User: The target is the ferredoxin subunit of nitrite reductase and ring-hydroxylating dioxygenase from Thermaceae, and the binder is a 91-residue minibinder.

Target: MWTPVARLSEFREGRLVVRRPEHKRPILLLHTGEEVFALEDLCTHDDGPLHEGEVEEGAIVCPRHGARFDLRTGRGTLPAPRPVKVFPVRVEGEVVYLDL

Starting design: SNYYYNFDYEGPQPLPPEEYYEQMKQLNRLAELMIKNGYPEDKVQQYKDVVEKLVRGEITNEEYGDASDYVRINVLGMSLETWMRLAKEAQ

Computed backbone of the complex, before any changes:
Amino acid sequence: MWTPVARLSEFREGRLVVRRPEHKRPILLLHTGEEVFALEDLCTHDDGPLHEGEVEEGAIVCPRHGARFDLRTGRGTLPAPRPVKVFPVRVEGEVVYLDL
Amino acid sequence: SNYYYNFDYEGPQPLPPEEYYEQMKQLNRLAELMIKNGYPEDKVQQYKDVVEKLVRGEITNEEYGDASDYVRINVLGMSLETWMRLAKEAQ
Repeated sequence: MWTPVARLSEFREGRLVVRRPEHKRPILLLHTGEEVFALEDLCTHDDGPLHEGEVEEGAIVCPRHGARFDLRTGRGTLPAPRPVKVFPVRVEGEVVYLDL
Repeated sequence: SNYYYNFDYEGPQPLPPEEYYEQMKQLNRLAELMIKNGYPEDKVQQYKDVVEKLVRGEITNEEYGDASDYVRINVLGMSLETWMRLAKEAQ
């Protein structure tokens, strides 16, 4: 179900963390140029947040142990071999929608 | 989909075959790099065993996080700086 979760004006430095009652974990929204990505804000290695990491070459890099998570697939690298959930995103005007 | 929600509380699940295969390739590259950097093969195998247990669904994510960190720090004696360098090279 396409659900409005944020407005573009709420992003700071290209990122925003939102919480949804439909999901146990927070969702990290990343605005990279003309595209917005959405993934669980959780490193699958240590359960710490991803929102403090750097975006590099289409991935978010966990700052604690260097796991990378692909922004399109959620696929991780060691030490986090288990993927994070990614969410389909639609932006219409100033509103960001997720398929929840 | 509740896949990730259930994985935290209802027990471990193995990775799908394609994901398992890709993660094992990276693990083998990382293990080779550890050996080349002077880490004993038997201790490197302990790290590999922990990762394999996770990807086979034999331990929970919480157990994995604790065990993998323990092995890096206490069995391998590997600093975070060395870890991040080797892990990035194995990617």

How does the binder sit?

Reply: Its helices gather around the target's L78, P79 and P81 loop. Helix 3 meets the target's H45, helix 4 meets its H65, and the N-terminal loop passes its R82. The structures and binding effects here are all computed estimates that await experimental confirmation. Each step is compared with the reference, the best design so far.

User: How does predicted affinity respond to E10->D?

Reply: It holds steady. Neither acid keeps a lasting contact with the target, so shortening this loop side chain probably matters little.

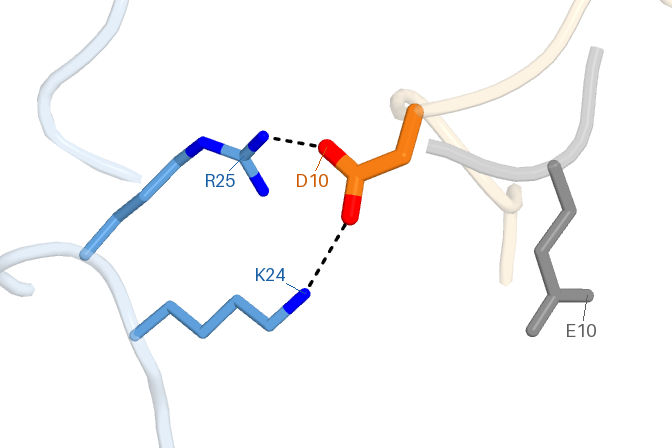
E10->D near the target's K24 and R25, with the old binder overlaid on the new pose, the old side chain gray, the new one orange and target residues blue. In every panel, a dashed line is a polar contact in that particular model; a bond that most other predictions lack is treated as absent in the text.

User: Say we make F7->W/Q26->F/D69->F. Predicted gain, loss, or no real change?

Reply: A large loss, with no reliable pose. In the reference, F7 rests on the target's R82, Q26 hydrogen-bonds to its L78 backbone, and D69 to its H45. Phenylalanine can make neither bond, though the blame can't be assigned to one change.

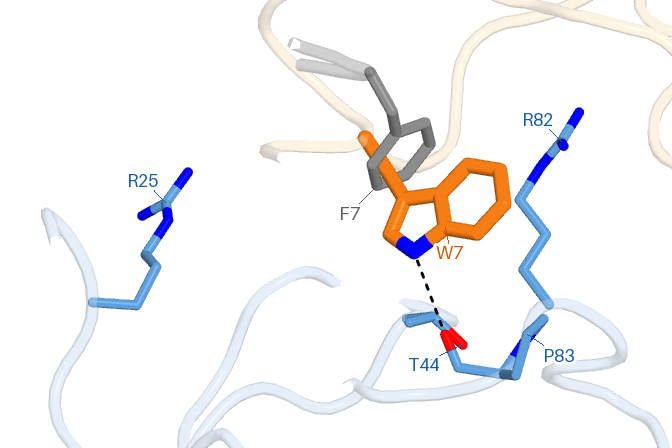
F7->W with the target's R25, T44, R82 and P83.

User: Might the G65->S variant be expected to bind more poorly?

Reply: No, binding should be similar. The helix 3 glycine grazes the target's H45, and serine only brushes H45 and D46. It seems too short to add anything useful.

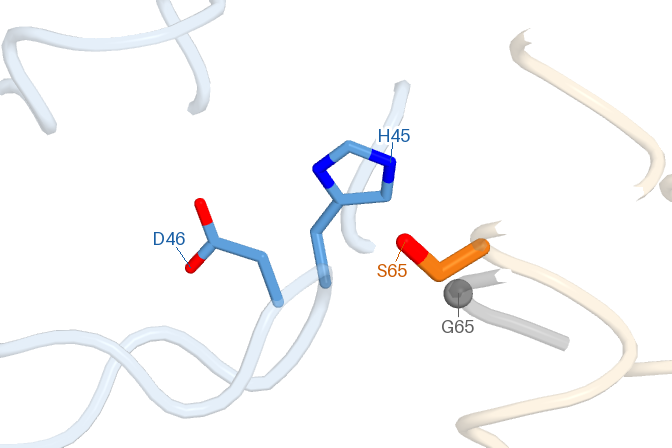
G65->S beside the target's H45 and D46.

User: With M84->E, would predicted binding get stronger?

Reply: No, it would weaken sharply, and the pose becomes uncertain. M84 in helix 4 lies against the target's H65. Methionine is flexible and nonpolar, and a carboxylate is probably costly to shield from water there.

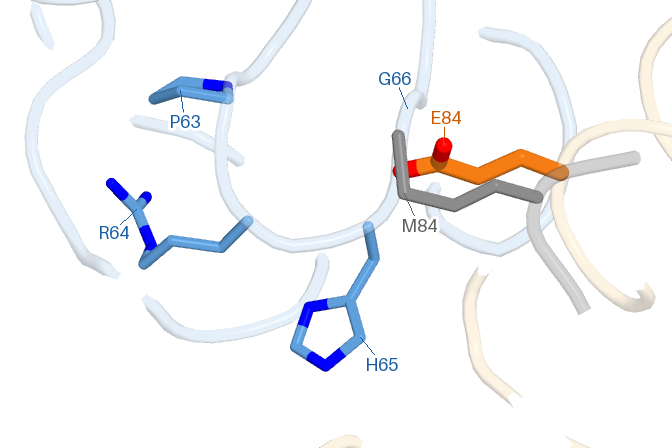
M84->E with the target's P63, R64, H65 and G66.

User: Is modelled binding impaired by L30->Y/S68->F/D69->N?

Reply: Yes, impaired. Y30 keeps the leucine's contact with the target's L78 and adds a hydrogen bond to its backbone. F68 trades serine's bond to the target's H45 for packing on H45 and P79, while N69 bonds to the target's H65 instead of H45. The binder's Y64 also slips off the target's P81, so the larger rings may disturb the fit.

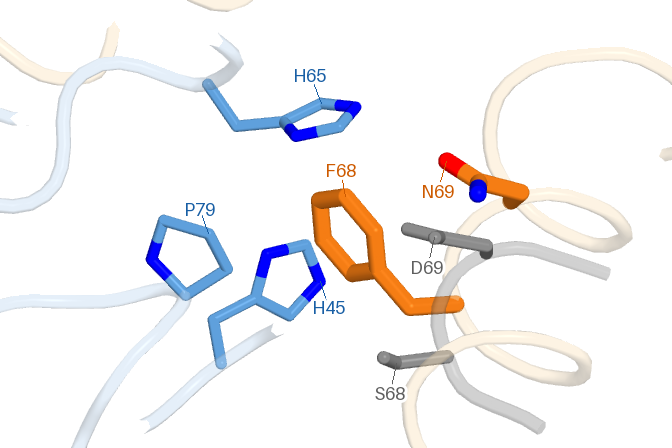
S68->F/D69->N with the target's H45, H65 and P79.

User: Describe the effect of Y5->W/Q23->N on predicted affinity.

Reply: It falls. Neither ring at position 5 holds a steady contact. Q23 in helix 1 hydrogen-bonds to the target's backbone at G76 and P81, whereas the shorter asparagine only rests on P81. Lost reach is the likelier cause, though it isn't isolated.

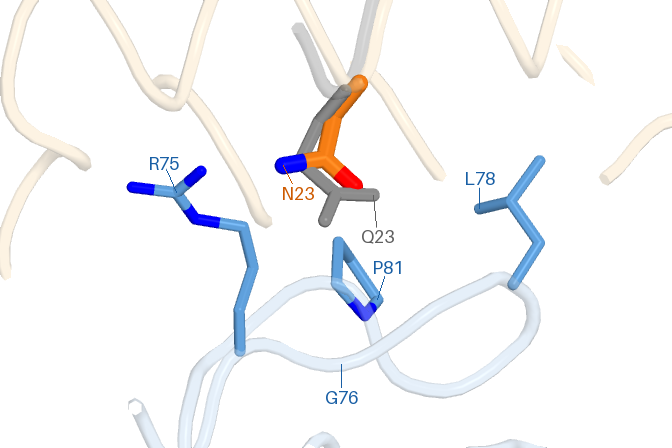
Q23->N with the target's R75, G76, L78 and P81.

User: And Q13->E/V51->A/M84->F: a predicted gain, a loss, or neither?

Reply: A large loss, leaving no dependable pose. Q13 bonds to the target's R82 through its backbone, which glutamate could also do. Alanine offers less than V51 to cover the target's L78, and a rigid ring may fit its H65 less well than methionine. Either could contribute.

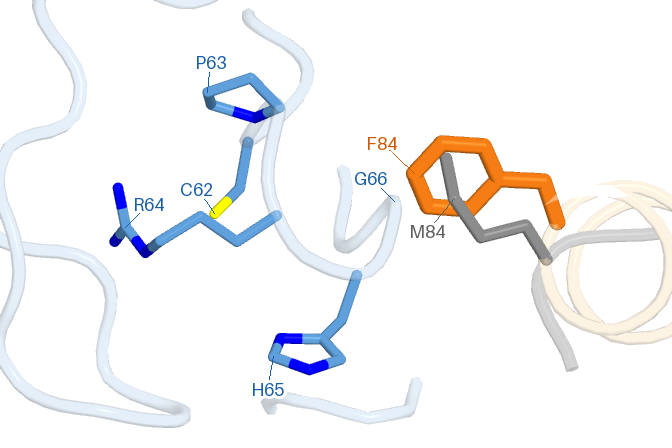
M84->F beside the target's stretch from C62 to G66.

User: Should we expect Y4->D/Y5->E to bind more poorly?

Reply: No, it should bind similarly. Y4 only skims the target's R25, and neither Y5 nor the new acids hold a steady contact. This end of the binder appears tolerant in this pose.

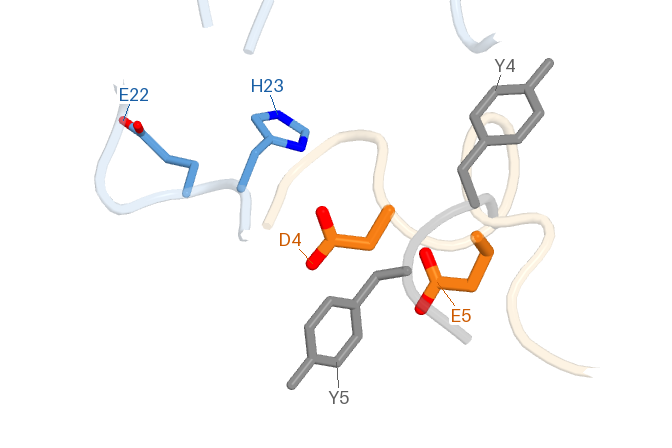
Y4->D/Y5->E near the target's E22 and H23, with the old binder overlaid on the new pose.

User: If the binder carried Y5->I/L27->Q, would it be predicted to bind more strongly?

Reply: No, far more weakly, with no trustworthy pose. L27 in helix 1 presses on the target's L78. Since position 5 has just accepted glutamate, the likelier problem is a polar amide in that hydrophobic contact.

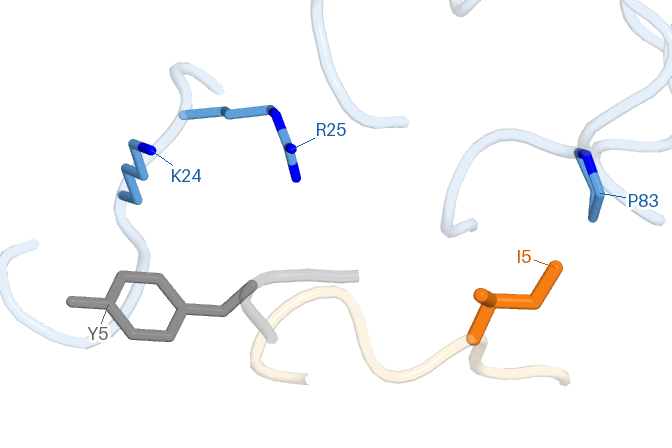
Y5->I near the target's K24, R25 and P83, with the variant overlaid on the earlier design's pose.

User: Does S1->N/Y4->I/Q23->F impair predicted binding?

Reply: Yes, severely, and the pose is unresolved. S1 and Y4 have little contact to lose. Phenylalanine adds bulk and cannot make Q23's hydrogen bonds to the target's backbone. Together with the asparagine variant, this suggests that both glutamine's length and its amide matter.

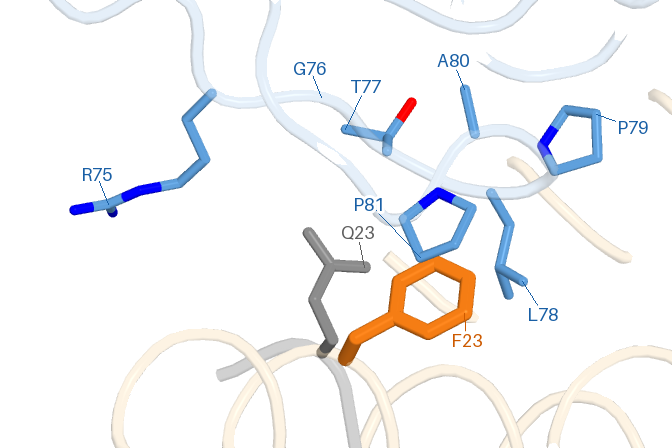
Q23->F along the target's loop from R75 to P81.

User: What happens to predicted affinity with D8->V/A87->P?

Reply: It falls. Valine loses D8's faint contact with the target's K24 and R25. P87 sits more firmly on the target's L78 than alanine does, but proline may distort helix 4. Elsewhere, the binder's N61 loses its hydrogen bonds to the target's T44 and D47, and the binder's K88 nears the like-charged target R68.

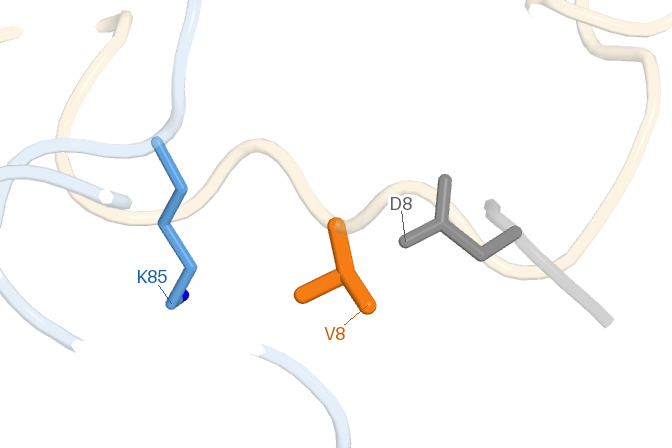
D8->V with the target's K85, the old binder overlaid on the new pose.

User: Say we introduce V55->F/D69->Q/W83->N. Gain, loss, or no real change in the prediction?

Reply: A large loss, without a credible pose. In the reference, V55 touches the target's P81, D69 bonds to its H45, and W83 covers its P79 while bonding to its H65 backbone. Crowding at P81 and uncovering P79 are both plausible causes.

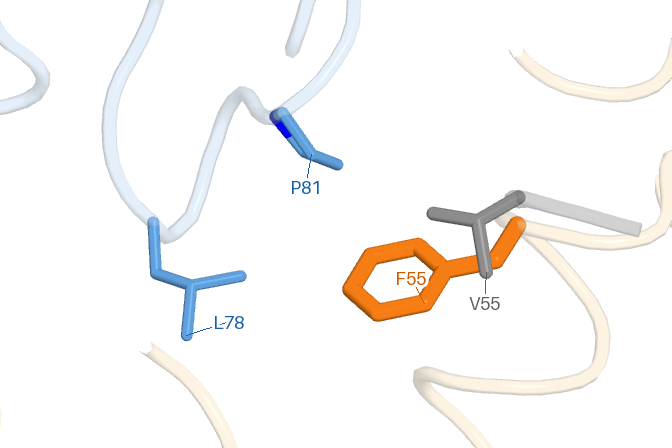
V55->F with the target's L78 and P81.

User: Might G65->R be expected to weaken binding?

Reply: No, it should bind better. Where glycine hardly reaches the target, arginine lies along its H45 and D46, hydrogen-bonds to the D46 backbone and forms a salt bridge with D47. Length and positive charge, which serine lacks, seem to suit this acidic patch, even though the binder's N61, S68 and D69 give up hydrogen bonds. This variant becomes the reference.

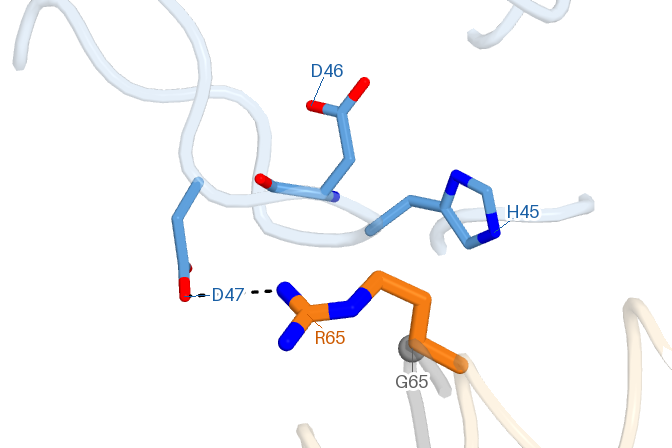
G65->R with the target's H45, D46 and D47.

User: Would adding E22->G/W83->Y strengthen predicted binding?

Reply: No, it would stay about the same. Glycine loses E22's slight contact with the target's R75. Tyrosine gives up W83's contact with the target's L78 and its bond to the H65 backbone, but still covers P79, which may be the ring's main job. Neither change is kept.

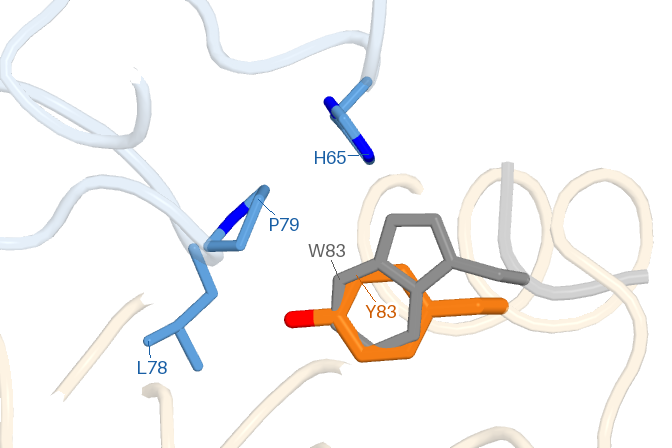
W83->Y with the target's H65, L78 and P79.

User: Is computed binding impaired by S1->K/E18->R?

Reply: Not at all; it's enhanced. Position 1 has no steady contact either way, and R18 replaces a salt bridge to the target's R75 with a nearby like charge, so these contacts don't explain the gain. It may come from the N-terminal loop, where Y5 now bonds to the target's R82, and Y5 and F7 settle on its P83. Both changes join the reference.

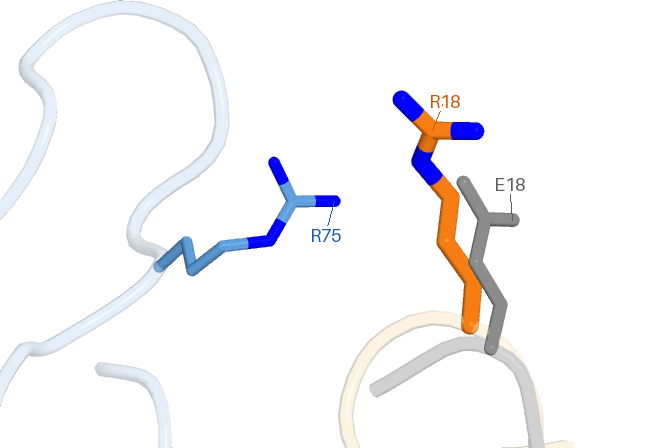
E18->R beside the target's R75.

User: How does predicted affinity move with A67->G/L80->K/W83->Y?

Reply: It rises. Position 67 stays clear of the target. K80 keeps the leucine's contact with the target's H65 and adds a hydrogen bond to its R64 backbone, which suits a long chain with a polar tip. Y83 again keeps only the contact with the target's P79. Tyrosine brought no gain in its earlier pairing, so lysine is a plausible contributor, but it isn't isolated. All three changes are kept.

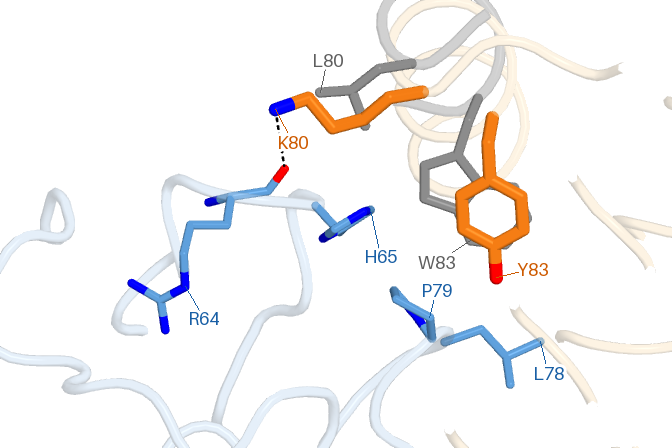
L80->K/W83->Y with the target's R64, H65, L78 and P79.

User: Which design is best overall, and what does this target want?

Reply: The design carrying S1->K/E18->R/G65->R/A67->G/L80->K/W83->Y is predicted to bind far better than the start, with a confidently modelled interface.

Final design: KNYYYNFDYEGPQPLPPREYYEQMKQLNRLAELMIKNGYPEDKVQQYKDVVEKLVRGEITNEEYRDGSDYVRINVLGMSKETYMRLAKEAQ

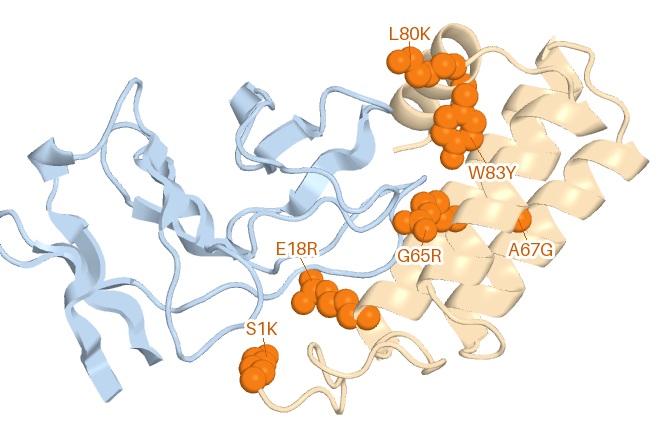
The whole final complex, with the target pale blue, the binder pale orange and side chains that differ from the start as orange spheres.

The predictions favor nonpolar cover for the target's L78, P79 and P81, supplied by the binder's L27, V51, L54, Y64 and an aromatic ring at 83. Glutamines at binder positions 23 and 26 reach that loop's exposed backbone. The binder's Y5 and F7 extend the interface over the target's R82 and P83.

On the other side, they favor arginine at binder position 65 for the target's D47, and methionine at 84 against its H65, with lysine at 80 a plausible help. The clearest thing to avoid is an acid at 84. With less certainty, because these came in combination, the predictions also disfavor shortening Q23, making L27 polar, trimming V51 or the ring at 83, putting proline in helix 4, and replacing polar contacts with bulky rings.